# Reshaping a Nanobody Interface on TusB

## The surface and the starting design

The surface covered here belongs to TusB, a sulfur transfer complex subunit from Pasteurellaceae. It combines acidic loops and helices with a few exposed nonpolar side chains. The binder is a nanobody, numbered sequentially along the chain shown. All structures and outcomes here are computed, not measured, so whether any of these designs really binds is unknown.

Target sequence: MLYTFSQAVYDKNELNRYFQYMNEDDAVVLWQDGVLLAIKETDLLAESKAPIYVLDTDVQARGLVDLINDNWLISSDDLTELTNEVTPQFAL

Starting nanobody: QVQLQESGGGLVQAGGSLRLSCAASEHNFSLYTMGWFRQAPGKEREFVAAIIAGSGRTYYADSVKGRFTISRDNAKRTQYLQMSSLKPEDTAVYYCAAHRRNDGVRRESDFSYWGQGTQVTVSS

Predicted structure:
């Protein structure tokens, strides 16, 4: 399942439950305001079973490039490929 | 499943250059971390190079830094290992590898998918 997070703020109990259900075959995308989770939820993301991807253009637009793990950054083309390969999508 | 197919191996003189290619045939997914490993006769398989999914950050074994360059073409779903200033000690079977995670890039156990290998032989 592809978990896409578009918001800067989520209910903490719901957020914790999503990351508990994930496994290594899933993937996480942070995009739009959801890129802020990469700096607000560092402990949760560090323990994620699923790989973390963050849209580079949304990071750049918010001036966050120096604050986010460079290994997690993807392009818009990479995001399109990810949405084709990891199904279904769960948009949050 | 991702299927990986190496090409471009062969015989080359020391000081020469060679480009290896690895195509992903069933998985048109540019979000894989891609790597190259090699195994010389009687030795363990060793890390050569990797390129991280997303950022495109590259990692190299010390023995190949400055001589080898890993790259990828997402549109062609192909990664490349450009090898230059080749030495006889670079003689090995070269394996393409991939996994979906963007962490863990140097160990065989980090990678889930493997090609069948291509022979590179460097003559003096």
């Amino acid at each position: 399942m592809l978990y896409t997070f578009s918001q800067a703020v989520y209910d903490k109990n719901e957020l914790n439950r999503y990351f508990q259900y994930m496994n290594e075959d899933d993937a996480v995308v942070l995009w739009q305001d959801g890129v802020l989770l990469a700096i607000k939820e560092t402990d949760l993301l560090a323990e994620s079973k699923a790989p973390i991807y963050v849209l580079d253009t949304d990071v750049q637009a918010r001036g966050l490039v120096d604050l986010i793990n460079d290994n997690w950054l993807i392009s818009s083309d990479d995001l399109t490929e990810l949405t084709n390969e990891v199904t279904p999508q769960f948009a949050l | 499943q991702v299927q990986l197919q190496e090409s471009g191996g062969g015989l080359v003189q020391a000081g020469g250059s060679l480009r290896l290619s690895c195509a992903a045939s069933e998985h048109n997914f540019s979000l894989y971390t891609m790597g190259w490993f090699r195994q010389a006769p009687g030795k363990e398989r060793e890390f050569v190079a990797a390129i991280i999914a997303g950022s495109g950050r590259t990692y190299y074994a010390d023995s190949v830094k400055g001589r080898f360059t890993i790259s990828r073409d997402n549109a062609k779903r192909t990664q490349y290992l450009q090898m230059s200033s080749l030495k006889p000690e670079d003689t090995a079977v070269y394996y393409c590898a991939a996994h979906r995670r963007n962490d863990g890039v140097r160990r065989e156990s980090d990678f889930s998918y493997w090609g069948q290998g291509t022979q590179v032989t460097v003559s003096s």

On the target, an acidic loop (Glu24 to Asp26) lies near a stretch running from Ser48 to Tyr53. Beyond them are Asp70, Asn71 and Trp72, then a helix bearing Asp78, Glu81, Leu82 and Glu85.

In the starting model, the binder's Leu31 (CDR1) packed on Leu82 and its Ile52 (CDR2) on Asn71. The rest came from CDR3. The Arg100 side chain hydrogen-bonded to the backbone of Asp25 and Asp26, Arg101 to that of Lys49, and Asn102 to that of Ile52 and Asn71. This design was the first incumbent, the running best against which each trial was compared.

## Trial 1: Arg101Glu

Arg101Glu, in CDR3, gave weaker predicted binding, and the incumbent stayed. Arg101 had reached the backbone of the target's Lys49; Glu101 had no reliably placed position. The mutation reversed the charge on a surface rich in acidic residues, which probably hurt.

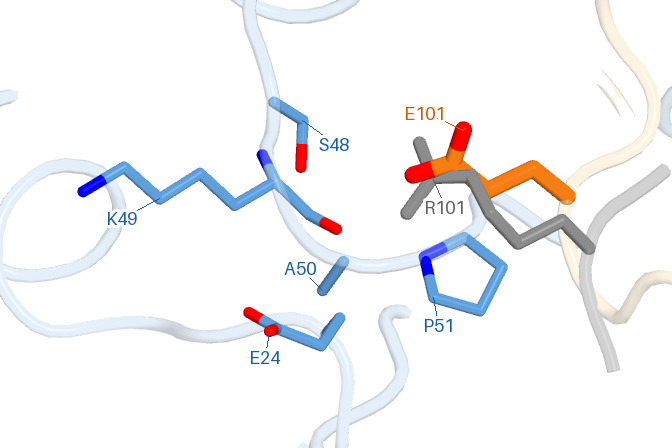
Close-up of Arg101Glu, with the old side chain gray, the new one orange and the target's Glu24, Ser48, Lys49, Ala50 and Pro51 blue. Dashes in these pictures mark polar contacts in a single prediction; the text goes by what most predictions agree on, which may be fewer bonds.

## Trial 2: Arg107Ser

With Arg107Ser, also in CDR3, predicted binding was improved, and the mutation was carried forward. Neither Arg107 nor Ser107 held a steady contact with the target, so the contacts do not explain the gain.

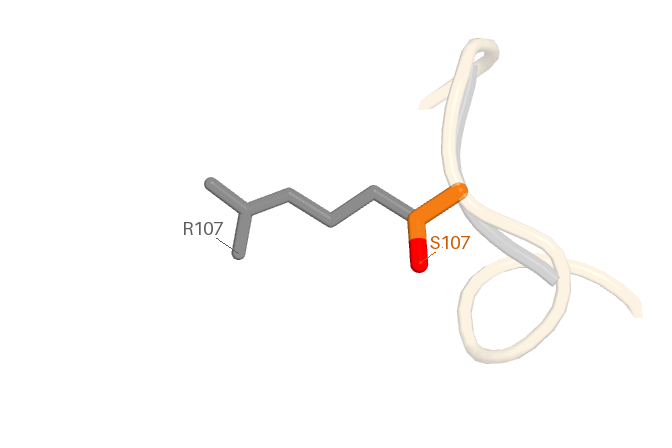
Close-up of Arg107Ser, with the old binder laid onto the new pose and no target residue close enough to be drawn.

## Trial 3: Arg100Phe

Arg100Phe made predicted binding much weaker and was dropped. In the incumbent, the Arg100 side chain hydrogen-bonded to the backbone of Glu24, Asp25 and Asp26. Phe100 could not be placed with confidence. Its side chain has neither a positive charge nor any hydrogen-bonding group, a likely handicap beside an acidic loop.

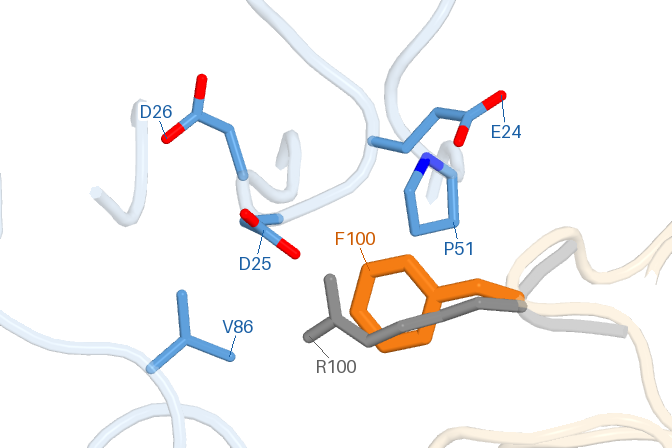
Close-up of Arg100Phe beside the target's Glu24, Asp25, Asp26, Pro51 and Val86.

## Trial 4: Gly54Leu

Gly54Leu, in CDR2, made predicted binding much stronger and became part of the incumbent. Gly54 had only grazed the target's Tyr53 and Asp78. Leu54 packed against both, and against Ile74, Glu81 and Leu82, although Leu31 lost its packing on Leu82. The likely benefit is a nonpolar side chain where glycine offered none.

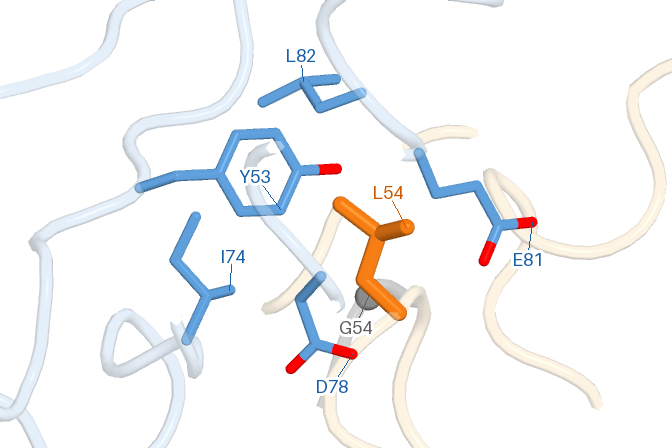
Close-up of Gly54Leu beside the target's Tyr53, Ile74, Asp78, Glu81 and Leu82.

## Trial 5: Ser30Asn + Leu54Met + Arg57Ser

Ser30Asn + Leu54Met + Arg57Ser together reduced predicted binding, leaving the incumbent in place. Asn30 kept the hydrogen bond to Glu81 that Ser30 had made, and Met54 kept most of Leu54's packing but not that on Ile74. Arg57 had packed on Asp70 and hydrogen-bonded to its backbone; Ser57 made no steady contact. That lost contact may have contributed, but the trial cannot separate the three mutations.

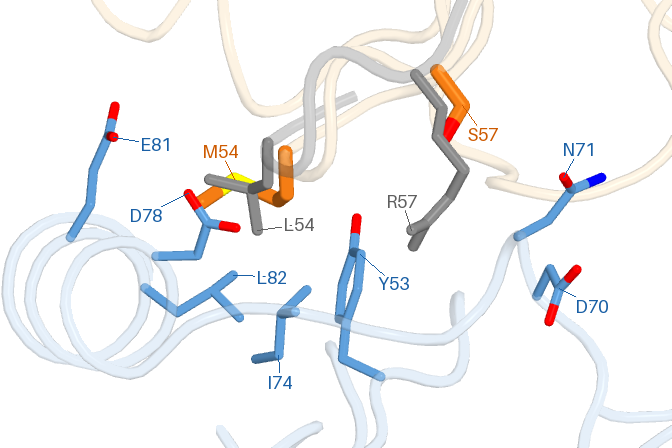
Close-up of Leu54Met and Arg57Ser beside the target's Tyr53, Asp70, Asn71, Ile74, Asp78, Glu81 and Leu82.

## Trial 6: Thr33Asn

Predicted binding was essentially unchanged by Thr33Asn, in CDR1, and the incumbent was kept. Neither residue touched the target steadily. Elsewhere, Arg101 gained contacts with Ala46 and Lys49, while Ser30 lost its hydrogen bond to Glu81 and Asn102 its side-chain bond to the backbone of Asn71. These shifts may simply have offset one another.

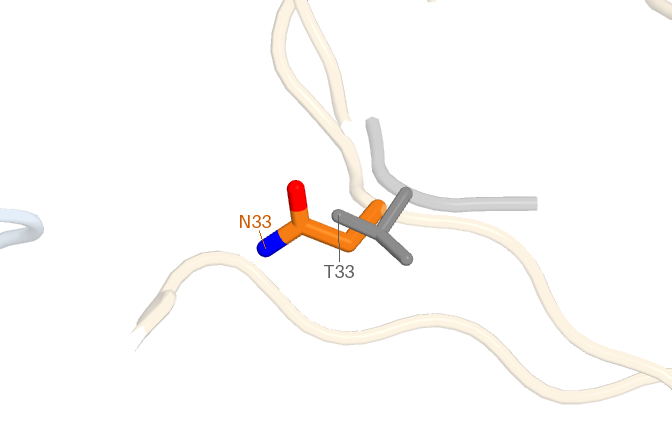
Close-up of Thr33Asn, with no target residue close enough to be drawn.

## Trial 7: Ser30Ile + Leu31Pro + Arg101Tyr

For Ser30Ile + Leu31Pro + Arg101Tyr, predicted binding was much weaker, so none was kept. Ile30 exchanged Ser30's hydrogen bond to Glu81 for packing on Val86. Leu31 had packed on Glu85, whereas Pro31 made only slight contact with Tyr53 and Glu81. Tyr101 still hydrogen-bonded to the backbone of Lys49, but no longer to that of Ser48. Loss of the arginine's charge may have mattered, though the blame cannot be divided.

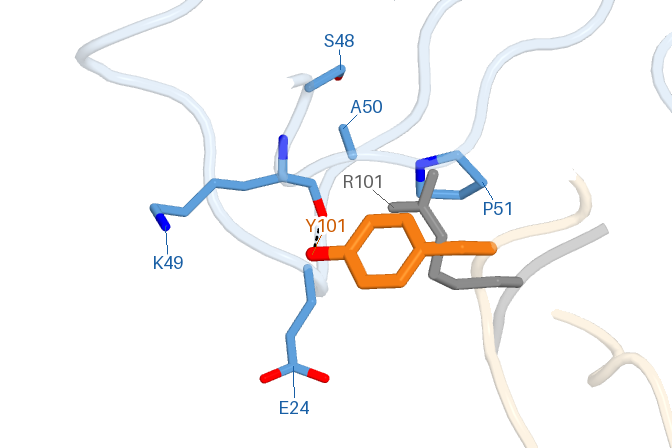
Close-up of Arg101Tyr beside the target's Glu24, Ser48, Lys49, Ala50 and Pro51.

## Trial 8: Asn28Gly + Leu54Phe + Arg57Tyr

Asn28Gly + Leu54Phe + Arg57Tyr gave reduced predicted binding, and the incumbent stood. Position 28 touched Glu85 only lightly before and after, and Phe54 packed on the same residues as Leu54. Tyr57 still packed on Asp70 but lost Arg57's hydrogen bond to its backbone. Removing a positive charge beside an aspartate is one plausible cost, not an isolated one.

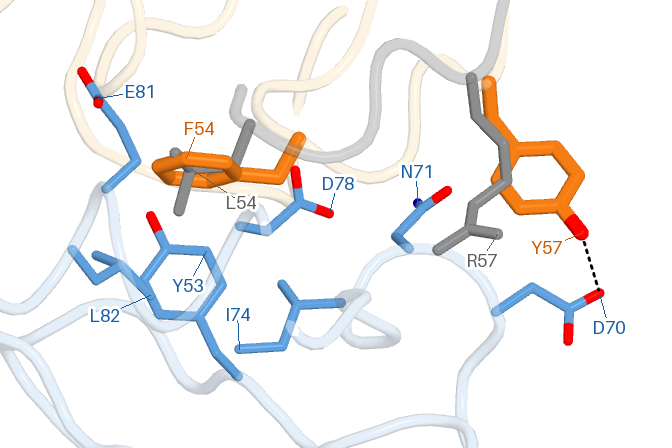
Close-up of Leu54Phe and Arg57Tyr beside the target's Tyr53, Asp70, Asn71, Ile74, Asp78, Glu81 and Leu82.

## Trial 9: Ser55Tyr

Ser55Tyr, in CDR2, weakened predicted binding and was not adopted. Ser55 had only brushed Leu73 and Asp78. Tyr55 packed on Leu73, Ile74 and Ser75 and hydrogen-bonded to the target's Asp56, yet Tyr59 lost its packing on Asn71. The larger side chain may have disturbed its neighbors, so more contact at one position was no guarantee of a better prediction.

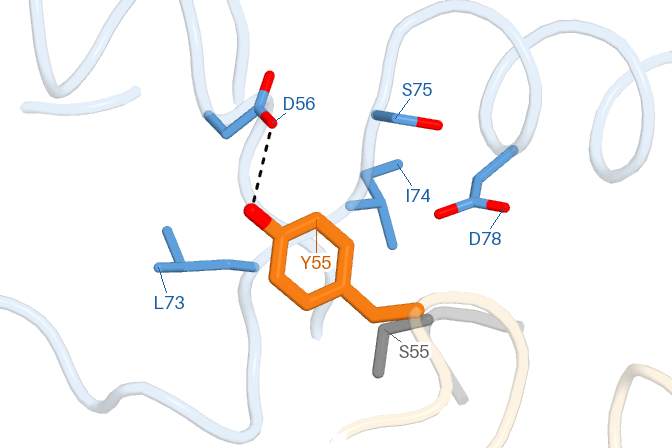
Close-up of Ser55Tyr beside the target's Asp56, Leu73, Ile74, Ser75 and Asp78.

## Trial 10: Ser30Arg + Leu54Phe + Arg101Lys

Ser30Arg + Leu54Phe + Arg101Lys left predicted binding much weaker, and the incumbent was unchanged. Arg30 formed salt bridges with Asp78 and Glu81, replacing Ser30's hydrogen bond. Phe54 lost the packing on Ile74. Lys101 kept a hydrogen bond to the backbone of Ser48 but not to that of Lys49. The new salt bridges evidently did not rescue the combination, and the contacts do not show which mutation cost most.

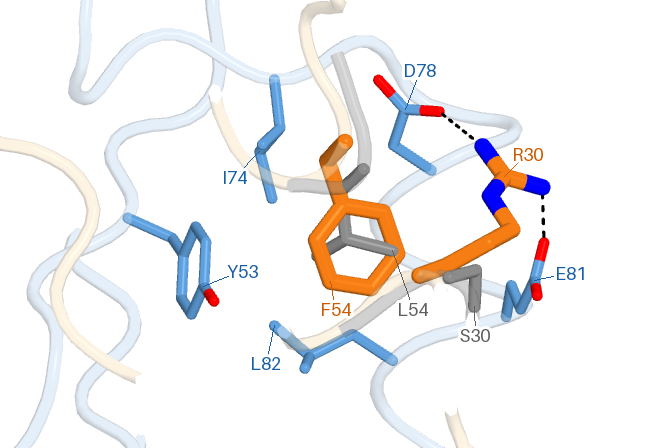
Close-up of Leu54Phe and Ser30Arg beside the target's Tyr53, Ile74, Asp78, Glu81 and Leu82.

## Trial 11: Arg101Trp

Arg101Trp on its own gave weaker predicted binding, and Arg101 was retained. Trp101 packed on Lys49, Ala50 and Pro51 but lost the arginine's hydrogen bonds to the backbone of Ser48 and Lys49. Asp103 gained hydrogen bonds to Asn69 and Asn71. Aromatic packing apparently did not make up for the lost charge and polar contacts.

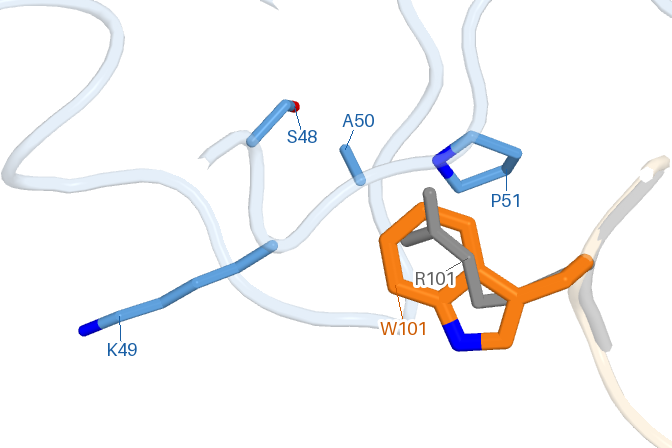
Close-up of Arg101Trp beside the target's Ser48, Lys49, Ala50 and Pro51.

## Trial 12: Leu54Ala + Arg100Tyr + Asp103Asn

Leu54Ala + Arg100Tyr + Asp103Asn made predicted binding much weaker, so the incumbent remained. Ala54 packed only on Tyr53, having lost Leu54's reach to Ile74, Asp78, Glu81 and Leu82. Tyr100 packed on Glu24, Asp25 and Pro51 and hydrogen-bonded to the backbone of Asp26. Asn103 gained hydrogen bonds to Asn71 and Trp72. The smaller side chain at 54 and the lost charge at 100 are both plausible causes, but they were not tested apart.

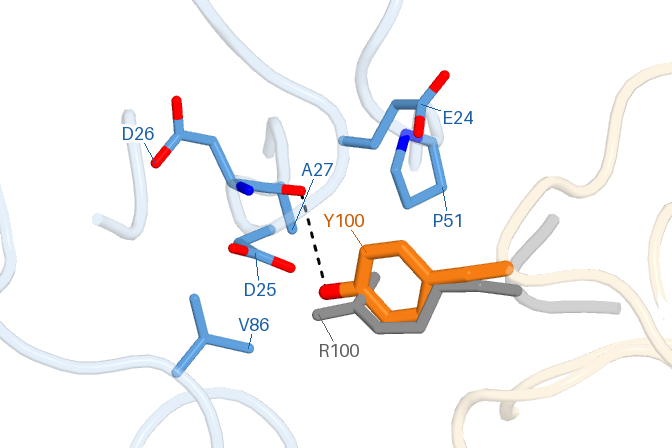
Close-up of Arg100Tyr beside the target's Glu24, Asp25, Asp26, Ala27, Pro51 and Val86.

## Trial 13: Thr33Asn + Ser55Asn + His99Ser

Thr33Asn + Ser55Asn + His99Ser improved predicted binding, and all three were carried forward. The Asn55 side chain hydrogen-bonded to the backbone of Asp70, Asn71 and Leu73, where Ser55 had made only light contact. Positions 33 and 99 had no steady target contact before or after. Asn55's added polar contacts may have helped, but this trial alone cannot assign the gain.

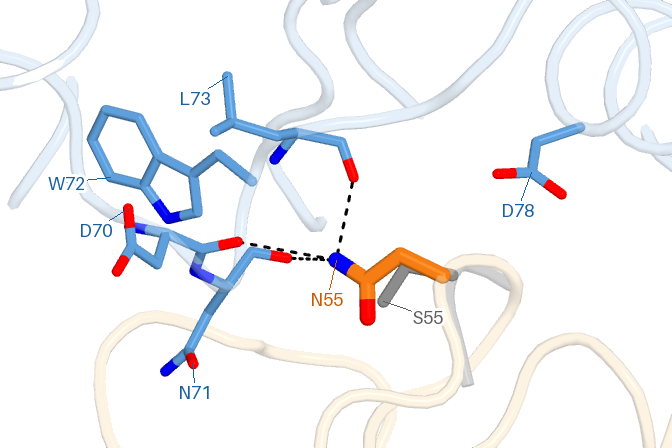
Close-up of Ser55Asn beside the target's Asp70, Asn71, Trp72, Leu73 and Asp78.

## Trial 14: Asn102Pro

Asn102Pro, in CDR3, reduced predicted binding and was set aside. The Asn102 side chain had hydrogen-bonded to Trp72 and to the backbone of Ile52. Pro102 lost both bonds, though its backbone still bonded to Asn71 and it packed on Pro51 and Asn71. Proline's side chain cannot hydrogen-bond, which probably explains part of the loss.

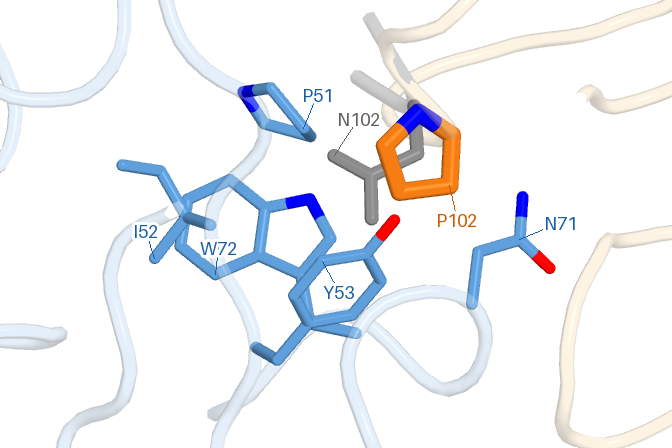
Close-up of Asn102Pro beside the target's Pro51, Ile52, Tyr53, Asn71 and Trp72.

## Trial 15: Asn55Ser

Asn55Ser left predicted binding about the same, and Asn55 stayed. Ser55 gave up the hydrogen bonds to the backbone of Asp70, Asn71 and Leu73, and Ile52 lost its packing on Asn71. Those bonds therefore seem to add little to the prediction, and Asn55 alone is unlikely to account for the gain in Trial 13.

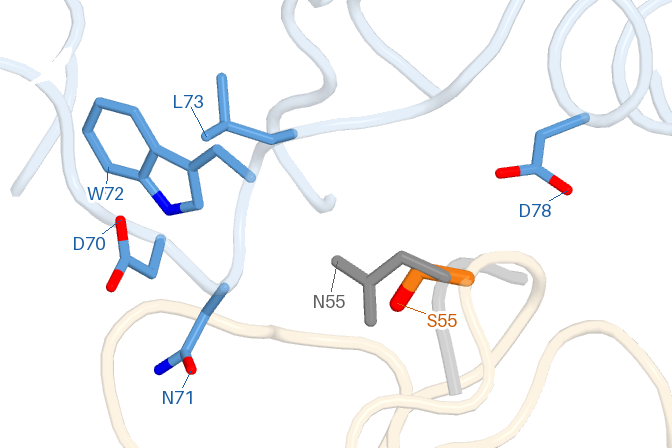
Close-up of Asn55Ser beside the target's Asp70, Asn71, Trp72, Leu73 and Asp78.

## Trial 16: Leu54Gly + Asn55Ser + Asn102Pro

Under Leu54Gly + Asn55Ser + Asn102Pro, predicted binding was much weaker, and the incumbent held. None of the three new residues had a trustworthy position. Asn55Ser had been neutral alone and Asn102Pro harmful, so losing Leu54's nonpolar side chain probably added to the damage.

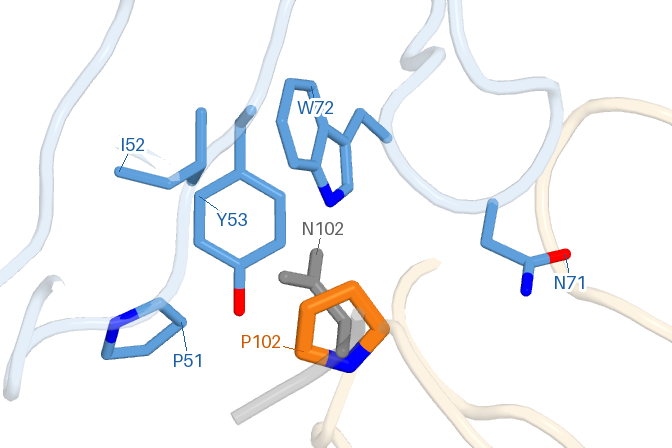
Close-up of Asn102Pro beside the target's Pro51, Ile52, Tyr53, Asn71 and Trp72.

## Trial 17: Ser112Asp

Ser112Asp, in CDR3, produced no real change in predicted binding and was not carried forward. Ser112 had lightly touched Glu24; Asp112 placed a like charge near it. Arg101 also lost several contacts. Why this cost so little is not clear from the contacts.

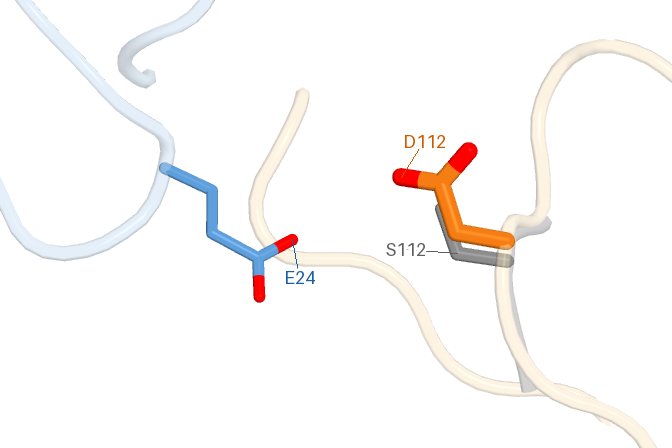
Close-up of Ser112Asp beside the target's Glu24.

## Trial 18: Leu31Tyr + Arg57Tyr + Tyr59Phe

Leu31Tyr + Arg57Tyr + Tyr59Phe gave much weaker predicted binding, and the incumbent was kept. Tyr31 packed on Leu82 as well as Glu85. Tyr57 lost the hydrogen bond to the backbone of Asp70, and Phe59 lost Tyr59's hydrogen bond to Asn71. Fewer polar contacts may explain the drop, but the mutations were not separated.

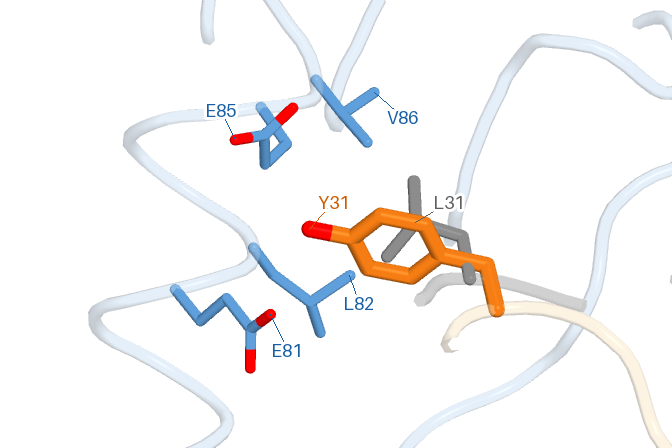
Close-up of Leu31Tyr beside the target's Glu81, Leu82, Glu85 and Val86.

## Trial 19: Ser30Ala

Ser30Ala left predicted binding about level, and the incumbent was retained. Ser30 had hydrogen-bonded to Glu81, while Ala30 only skimmed it. That bond therefore appears dispensable in the prediction.

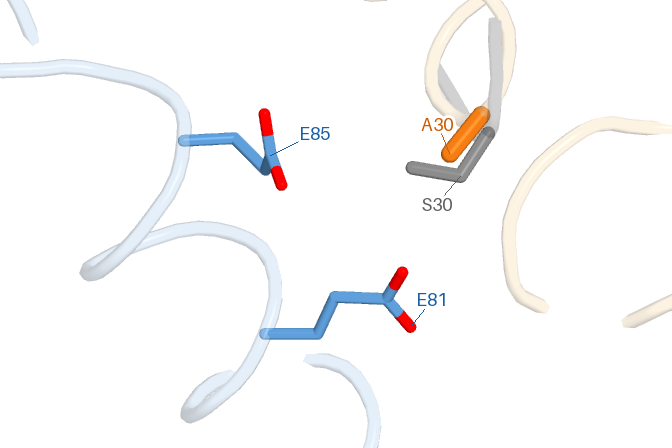
Close-up of Ser30Ala beside the target's Glu81 and Glu85.

## The final design

The overall best was the incumbent from Trial 13, carrying Thr33Asn, Gly54Leu, Ser55Asn, His99Ser and Arg107Ser. Its predicted binding was much stronger than that of the starting design.

Final nanobody: QVQLQESGGGLVQAGGSLRLSCAASEHNFSLYNMGWFRQAPGKEREFVAAIIALNGRTYYADSVKGRFTISRDNAKRTQYLQMSSLKPEDTAVYYCAASRRNDGVRSESDFSYWGQGTQVTVSS

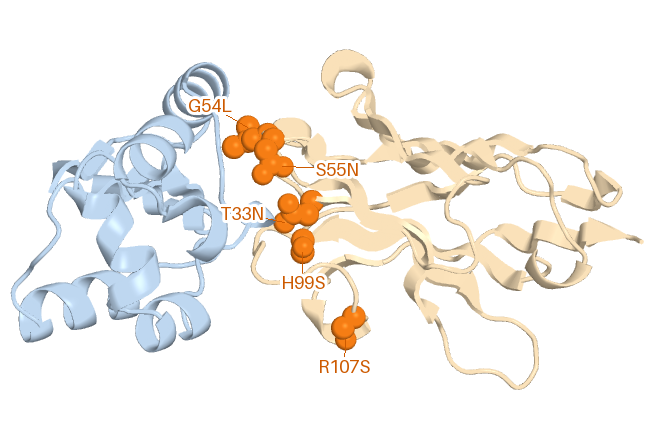
The whole final complex, with the target pale blue, the binder pale orange and the side chains that differ from the start shown as orange spheres.

## What this target wants from a binder

The predictions favor a medium-sized nonpolar side chain at position 54, set among the target's Tyr53, Ile74 and Leu82. Leucine in place of glycine gave a large gain by itself. Methionine, phenylalanine and alanine appeared only in combinations that fared worse, so the case against them is weaker.

They also favor arginine at 100 and 101, beside the acidic loop and the backbone of Ala46 to Lys49. Phenylalanine at 100, and glutamate or tryptophan at 101, did harm alone. Position 102 favors asparagine, whose side chain can hydrogen-bond; proline is best avoided.

Position 55 suits a small polar residue: serine and asparagine were nearly equivalent, while tyrosine was worse. Position 30 tolerates alanine. Arg57, Tyr59 and Leu31 are sensible to keep, but they changed only in company, so their separate value is unproven. Finally, Arg107Ser helped without touching the target, a reminder that contacts alone do not explain every predicted gain.